Engineer: The target is the S1 motif domain of Helicobacter pylori small ribosomal subunit protein bS1: TEPVLGVVRQITPFGIFVKFKGIDGLVHYSEISHKGPVNPEKYYKEGDEVYVKAIAYDEEKRRLSLSIK

The starting nanobody, numbered sequentially along its chain, is: QVQLQESGGGLVQAGDSLRLSCAASGRTSSLIDMGWFRQAPGKEREFVAGIYWNIGIRHYADFVKGRFTISRDNVKNTVYLQMNSLKPEDTAVYYCAALVDVLRGGRKVATDYWGQGTQVTVSS

The predicted pose of the binder on its target:
């Protein structure tokens, strides 16, 4: 899958929410490569640009599961 | 709006197993994620394992290395952490956590809820 550019919308202990082309997605903590298991609040802020890849789509929530790896 | 009740901690010896449970009650239809974090004295809280609730994708921290398994019971809204081959460095308070969509002013805001924690102590 090809990475696409998204923008961080919210940071949580489980990971970060990223939006691209009107679609919301969650980059789960374990899908943040070489940053390790440390709290994502230390590495990201709202407005940051990140490249992400889609892993899965939650039809009910209309939300993607994303990876930065 | 979501309450989390943990159980299953205790004192065990290196190599032993423990199973932690966490039951969610309240507004569980808005769950995004449930999982486990841990914090040892003097250290930062760290992610252990989680489940993306609607589609069941499971995530693990690298230090788990296959020793821990997260699972769920959708009927009971309960998440489990099976911890095998425990080591003294696994000693920590283990917290159940949930991420939930909450409406604030007509906008969904992801909100984290936490249990009170359960102590796991692994002696050598």
């Amino acid at each position: 899958t090809e990475p696409v550019l998204g923008v961080v919308r919210q940071i949580t202990p489980f990971g970060i929410f990223v939006k691209f082309k009107g679609i919301d997605g969650l980059v789960h903590y374990s899908e943040i490569s070489h940053k390790g298991p440390v709290n994502p609040e230390k590495y990201y802020k709202e407005g940051d640009e990140v490249y992400v890849k889609a892993i899965a789509y939650d039809e009910e929530k209309r939300r993607l599961s994303l990876s930065i790896k | 709006q979501v309450q989390l009740q943990e159980s299953g901690g205790g004192l065990v010896q290196a190599g032993d197993s423990l199973r932690l449970s966490c039951a969610a009650s309240g507004r569980t239809s808005s769950l995004i994620d449930m999982g486990w974090f841990r914090q040892a004295p003097g250290k930062e809280r760290e992610f252990v394992a989680g489940i993306y609730w609607n589609i069941g994708i499971r995530h693990y921290a690298d230090f788990v290395k296959g020793r821990f398994t997260i699972s769920r019971d959708n009927v009971k809204n309960t998440v489990y952490l099976q911890m095998n081959s425990l080591k003294p460095e696994d000693t920590a308070v283990y917290y159940c956590a949930a991420l939930v969509d909450v409406l604030r002013g007509g906008r969904k805001v992801a909100t984290d809820y936490w249990g009170q924690g359960t102590q796991v102590t692994v002696s050598s």

Analyst: Every structure and binding outcome here is a computer prediction, not a measurement.

Engineer: With p.Leu31Glu + p.Tyr52Trp, is binding tightened or loosened?

Analyst: Loosened, by the look of the prediction. In CDR2, Trp52 rests against target His28 but gives up tyrosine's contact with target Leu26 and hydrogen bond to Asp58. In CDR1, Glu31 gains a backbone hydrogen bond to target Lys61 but brings negative charge near Glu60. Binder Asp33 and Asn54 also lose hydrogen bonds. Either substitution could be responsible.

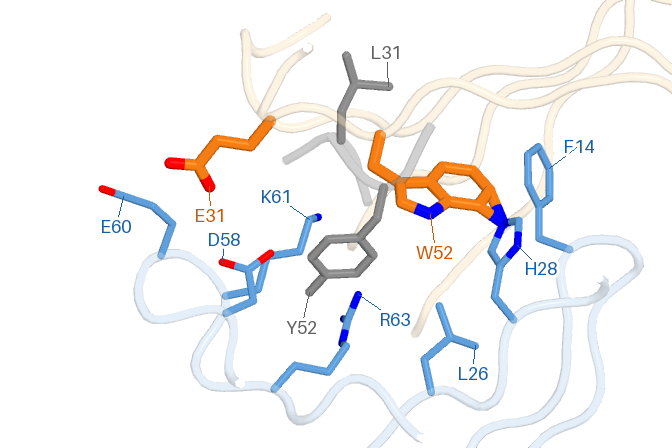
Substitutions p.Leu31Glu + p.Tyr52Trp near target His28, Asp58 and Glu60, with old side chains gray, new ones orange and target residues blue. These views use one predicted model apiece and draw its polar contacts as dashes; the discussion ignores those that don't recur across predictions.

Engineer: Does binding get worse or better with p.Gly35His + p.Ile55Tyr?

Analyst: Much worse, most likely, and no reliable bound arrangement emerges. In the parent, the best design so far, binder Gly35 grazes target Phe14, and Ile55 skims target Ala56 and Asp58. Either new ring might crowd the interface.

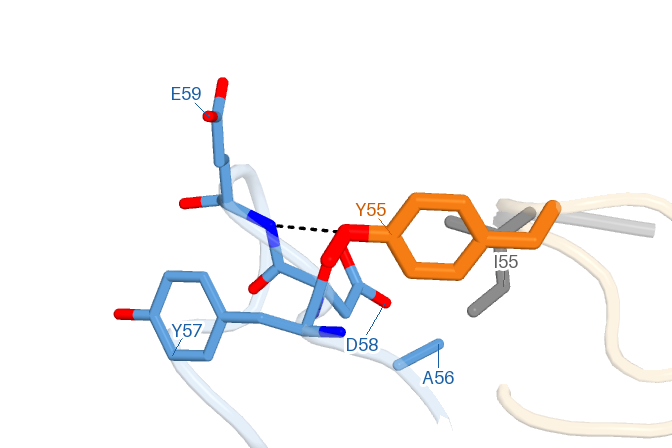
Substitution p.Ile55Tyr beside target Ala56 and Asp58.

Engineer: State whether p.Asp112Leu is favourable or unfavourable for binding.

Analyst: Favourable, as modelled, so this becomes the parent. Asp112 in CDR3 lay against target Pro13; leucine covers both Pro13 and Phe14. Binder Phe47 also reaches Phe14, although Trp114 leaves Pro13. A hydrocarbon side chain probably suits this nonpolar loop better than a carboxylate, which is costly to shield from water.

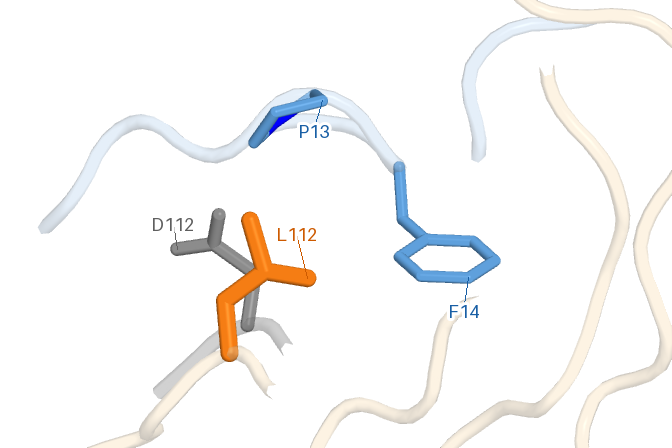
Substitution p.Asp112Leu beside target Pro13 and Phe14.

Engineer: I need a binder at least as good as the parent. Does p.Ile32Leu clear that bar?

Analyst: No, it is predicted to fall short. This CDR1 residue keeps its contact with target Phe17 and adds Lys61 and Arg63, so the contacts don't explain the loss. Isoleucine's branching near the backbone may support the loop better.

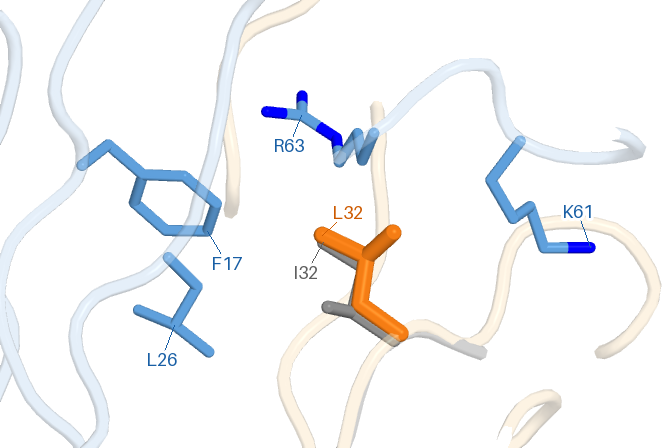
Substitution p.Ile32Leu among target Phe17, Lys61 and Arg63.

Engineer: Would p.Tyr52Glu + p.Arg107Thr be a step backward?

Analyst: No, the prediction is more like standing still, and the parent stays. Binder Tyr52 touched target Asp58 and Ser65, hydrogen-bonding to Asp58; glutamate bonds to Ser65 instead, perhaps an even trade. Neither residue at CDR3 position 107 makes lasting contact.

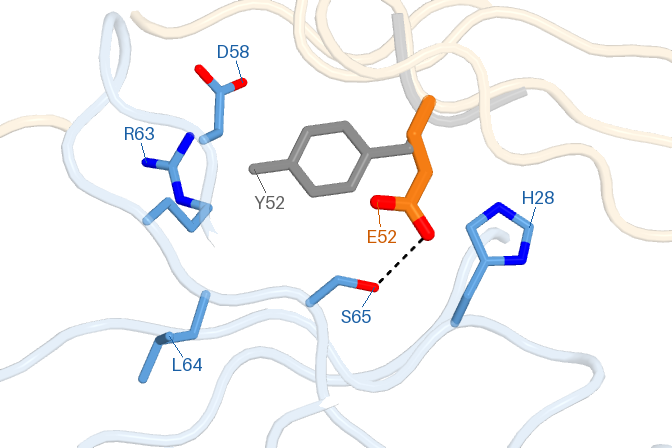
Substitution p.Tyr52Glu near target Asp58 and Ser65.

Engineer: Should p.Asp33Glu + p.Arg58Thr + p.Lys108Trp be considered a gain-of-binding variant?

Analyst: No, it is expected to lose binding. In CDR1, Glu33 repeats aspartate's contact with target Phe14 and hydrogen bond to His28. Binder position 58 stays off the target. In CDR3, Trp108 removes a positive charge near target Arg63 but finds no steady partner. The hydrogen bonds from binder Lys108 and Ser29 to target Lys61 both disappear, which may explain the loss.

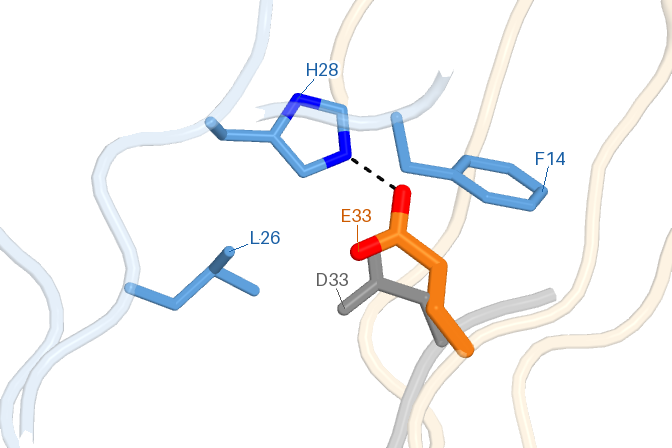
Substitution p.Asp33Glu beside target Phe14 and His28.

Engineer: With p.Leu31Asp + p.Gly50His, is binding tightened or loosened?

Analyst: Greatly loosened, it appears, with no dependable model of the complex. Binder Leu31 only brushed target Lys61, while Gly50 in CDR2 lay just within reach of target Phe14 and His28. Histidine may not fit there, but the aspartate could also contribute.

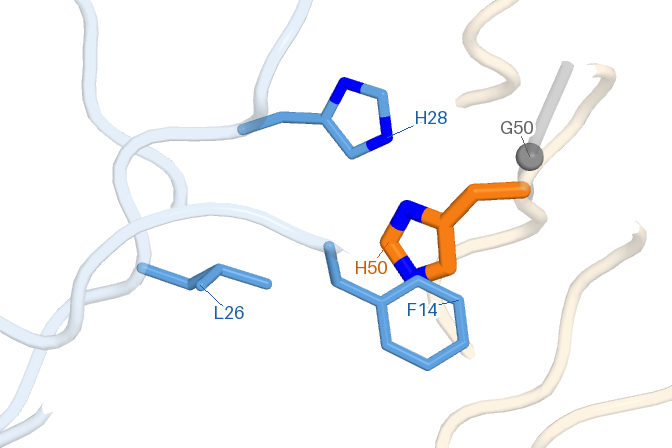
Substitution p.Gly50His near target Phe14 and His28.

Engineer: Does binding get worse or better with p.Gly35Val + p.Leu99Tyr + p.Asp101Glu?

Analyst: Worse, most likely, and the nanobody shifts. In CDR3, Leu99 nestled against target Thr12, Phe14 and Phe17; tyrosine meets Pro13, Phe14 and Tyr29 instead. Glu101 keeps the salt bridge to target Arg63, and Val35 grazes target Tyr29 rather than Phe14. Framework Phe37 loses target Pro13 and Phe14, suggesting that the added bulk unseats the nonpolar core.

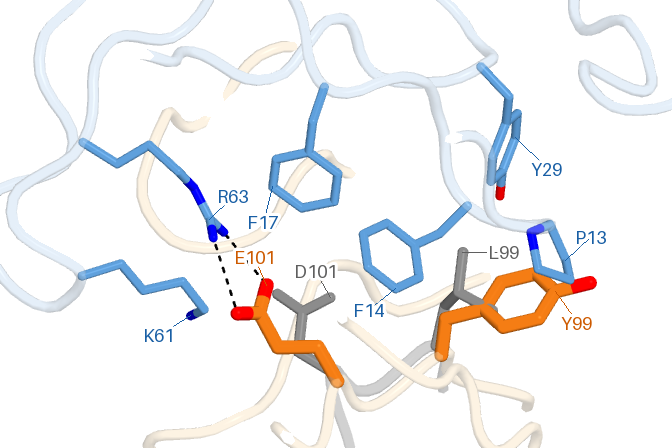
Substitutions p.Leu99Tyr + p.Asp101Glu near target Phe14, Phe17 and Arg63, with the old binder overlaid on the new pose.

Engineer: State whether p.His59Asn + p.Ala98Trp + p.Asp101Gln is favourable or unfavourable.

Analyst: Strongly unfavourable in the prediction, which yields no trustworthy placement. His59 in CDR2 had contacted target His28, Ser30 and Glu31, hydrogen-bonding to Ser30. Neutral Gln101 cannot keep the salt bridge to target Arg63, and Trp108's neighbourhood aside, the new Trp98 adds bulk where alanine skimmed target Phe14. Their effects can't be separated.

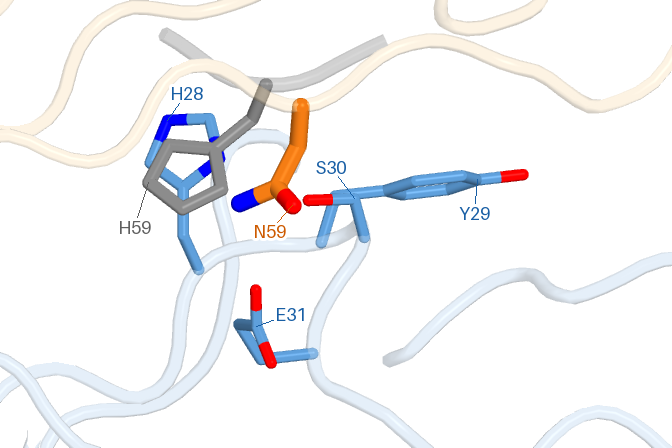
Substitution p.His59Asn near target His28, Ser30 and Glu31, overlaid on the parent's pose.

Engineer: Does p.Gly35Leu + p.His59Arg + p.Leu112Ile at least match the parent?

Analyst: No, it is predicted to fall far short, without a credible complex. The design alters binder His59, which bonded to target Ser30, and Leu112, which covered target Pro13 and Phe14. It also enlarges Gly35 near that Phe14, a recurring feature of losing designs, though always alongside other substitutions.

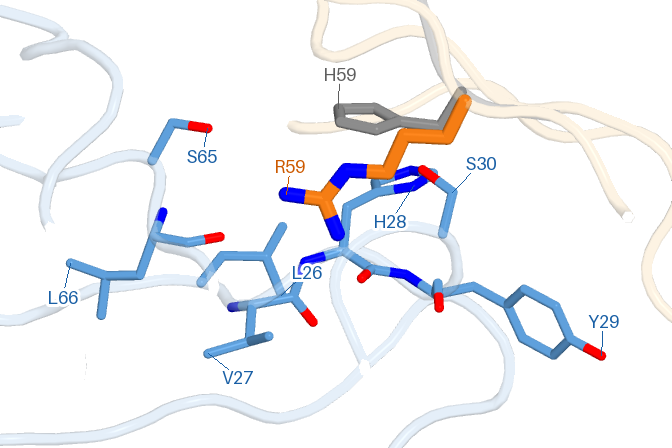
Substitution p.His59Arg near target His28, Tyr29 and Ser30, overlaid on the parent's pose.

Engineer: Would p.Ser29Asn + p.Ile55Val + p.Ala97Ile be a step backward?

Analyst: Yes, predicted binding worsens sharply, and the docking is uncertain. Binder Ser29 made a backbone hydrogen bond to target Lys61, and Ile55 touched target Asp58. Ala97 in CDR3 already pressed against target Phe14, so isoleucine might overfill that spot, though this design doesn't isolate it.

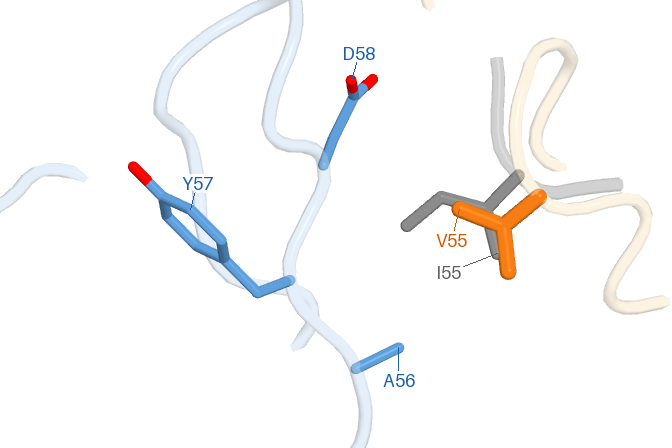
Substitution p.Ile55Val beside target Ala56, Tyr57 and Asp58.

Engineer: Should p.Arg107Thr + p.Lys108Trp be considered a gain-of-binding variant?

Analyst: Yes, it is predicted to gain binding and becomes the parent. Position 107 still makes no lasting contact. Trp108 trades lysine's hydrogen bond to the target Lys61 backbone for packing against Glu60 and Lys61, plausibly also easing repulsion from Arg63. The nanobody shifts, bringing its Phe47 and His59 onto target Pro37 while its Ser29 and Tyr52 lose hydrogen bonds. Trp108 found no partner in the earlier design, so its value seems to depend on context.

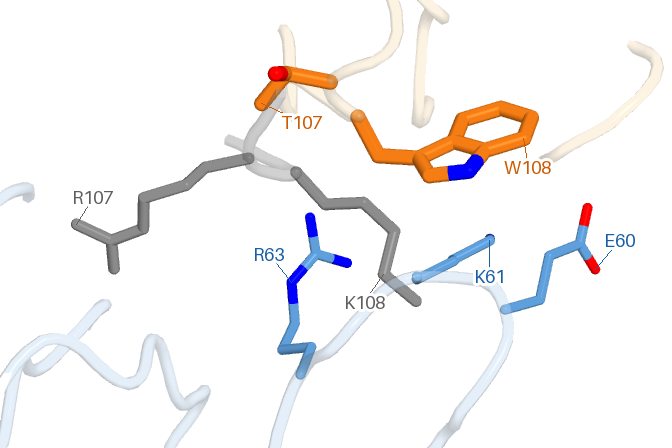
Substitutions p.Arg107Thr + p.Lys108Trp near target Glu60, Lys61 and Arg63, with the old binder overlaid on the new pose.

Engineer: With p.Asp33Glu + p.Tyr52Glu + p.Ile55Ser, is binding tightened or loosened?

Analyst: Tightened, going by the model, and all three carry forward. Glu33 keeps aspartate's contacts with target Phe14 and His28 and adds a hydrogen bond to Tyr29. Glu52 touches target His28 as tyrosine did, and position 55 stays clear. Glu33 missed Tyr29 earlier, so its extra length may help only after the shift, but the credit belongs to the trio.

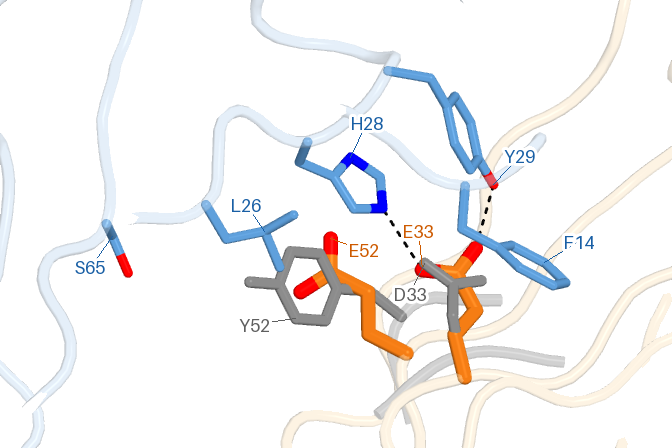
Substitutions p.Asp33Glu + p.Tyr52Glu near target Phe14, His28 and Tyr29.

Engineer: Does binding get worse or better with p.Leu99Arg?

Analyst: Far worse, most likely. Of leucine's target partners Thr12, Phe14 and Phe17, arginine keeps only Phe14, and it brings positive charge near target Arg63. Lost nonpolar packing and repulsion probably outweigh small gains by binder Trp108 and Leu112.

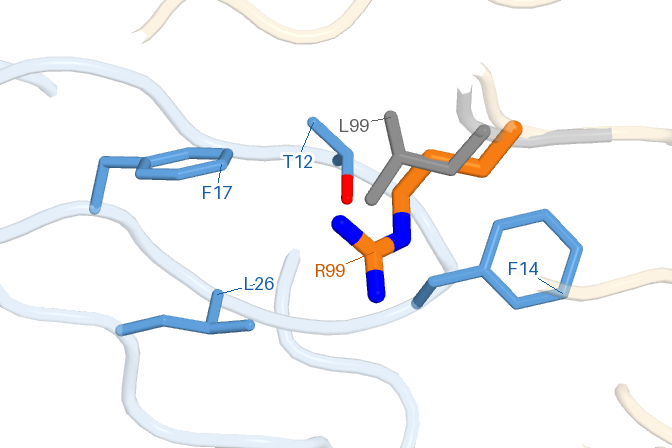
Substitution p.Leu99Arg among target Thr12, Phe14 and Phe17.

Engineer: State whether p.Glu52Asn + p.His59Arg is favourable or unfavourable.

Analyst: Very unfavourable, as computed. Asn52 loses steady contact with the target. Arg59 keeps target Tyr29 and gains a hydrogen bond to Ser30, but leaves His28. Both CDR2 positions thus let go of target His28, a plausible cause.

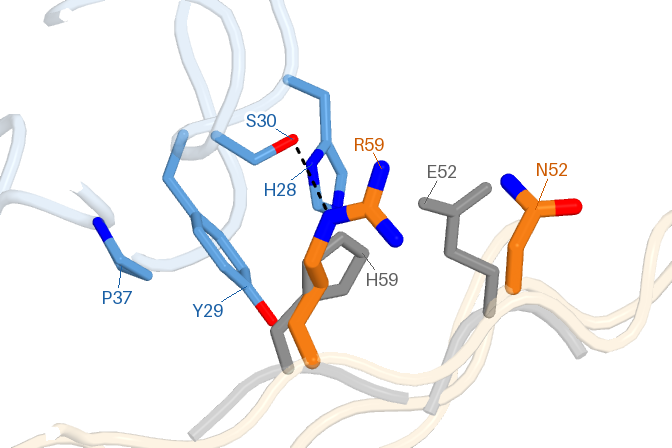
Substitutions p.Glu52Asn + p.His59Arg near target His28, Tyr29 and Ser30.

Engineer: Is p.Ser30Gly at least as good as the parent?

Analyst: Yes, it roughly matches it in the prediction, and the parent stays. Serine and glycine at this CDR1 position both merely brush target Lys61, so the hydroxyl seems dispensable.

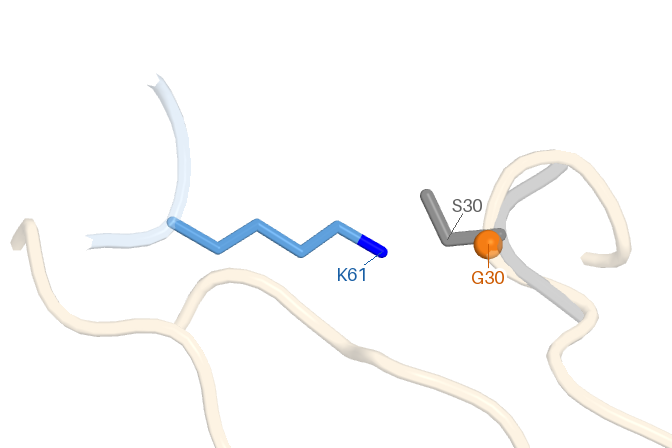
Substitution p.Ser30Gly near target Lys61.

Engineer: Would p.Ser30Asp + p.Leu99Ile + p.Ala110Leu be a step backward?

Analyst: Yes, modelled binding worsens, although Asp30 gains a salt bridge to target Lys61. Ile99 keeps target Phe14 but loses Thr12 and Phe17. In CDR3, Leu110 retains target Phe17 and adds Arg63, but lacks alanine's backbone hydrogen bond to Gln10. These losses near the core may outweigh a charge pair at the edge.

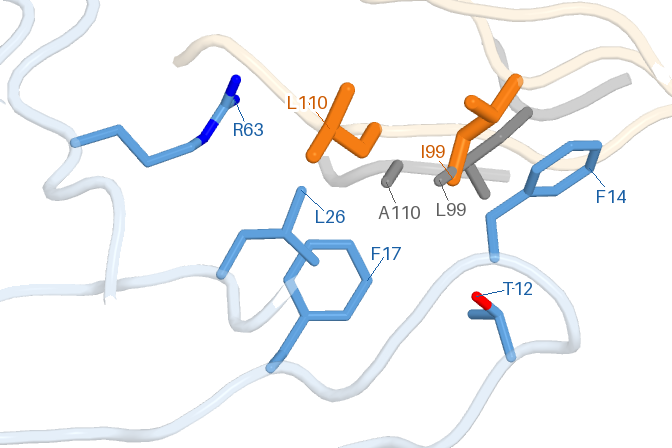
Substitutions p.Leu99Ile + p.Ala110Leu near target Thr12, Phe14, Phe17 and Arg63.

Engineer: Should p.Asp101Tyr be considered a gain-of-binding variant?

Analyst: No, it is predicted to lose binding. Binder Asp101 formed salt bridges with target Lys61 and Arg63. Tyrosine lies against target Phe17 and Arg63 and hydrogen-bonds to the latter, which apparently doesn't replace the charge pairing.

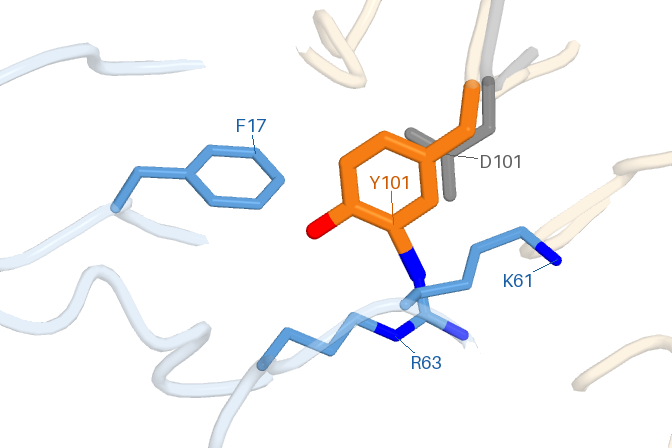
Substitution p.Asp101Tyr among target Phe17, Lys61 and Arg63.

Engineer: Which design comes out best overall?

Analyst: The one carrying p.Asp33Glu + p.Tyr52Glu + p.Ile55Ser + p.Arg107Thr + p.Lys108Trp + p.Asp112Leu. It is predicted to bind far better than the start, with a confidently modelled interface.

Its sequence is: QVQLQESGGGLVQAGDSLRLSCAASGRTSSLIEMGWFRQAPGKEREFVAGIEWNSGIRHYADFVKGRFTISRDNVKNTVYLQMNSLKPEDTAVYYCAALVDVLRGGTWVATLYWGQGTQVTVSS

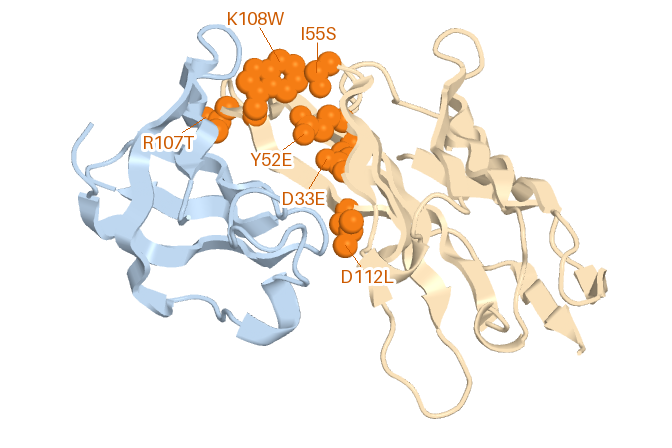
The final complex, with the target pale blue, the binder pale orange and side chains differing from the start as orange spheres.

Engineer: What does this target want from a binder?

Analyst: The predictions favour close nonpolar packing around target Pro13, Phe14 and Phe17, supplied by binder Phe37, Ala97, Leu99, Ala110, Leu112 and Trp114. Leucine at 112 beats aspartate, and every design replacing Leu99 fares worse.

Around that core, they favour an acidic residue at binder position 101 for target Lys61 and Arg63 and, in the final arrangement, Trp108 against that lysine. Target His28 and Tyr29 suit hydrogen bonds from binder Glu33, with Glu52, His59 and Phe47 packed alongside. Framework Arg45 adds a salt bridge to target Glu41.

They argue against positive charge near target Arg63, leucine at binder position 32 and, less certainly because those substitutions came in groups, extra bulk at binder positions 35, 50, 97 and 98 around target Phe14.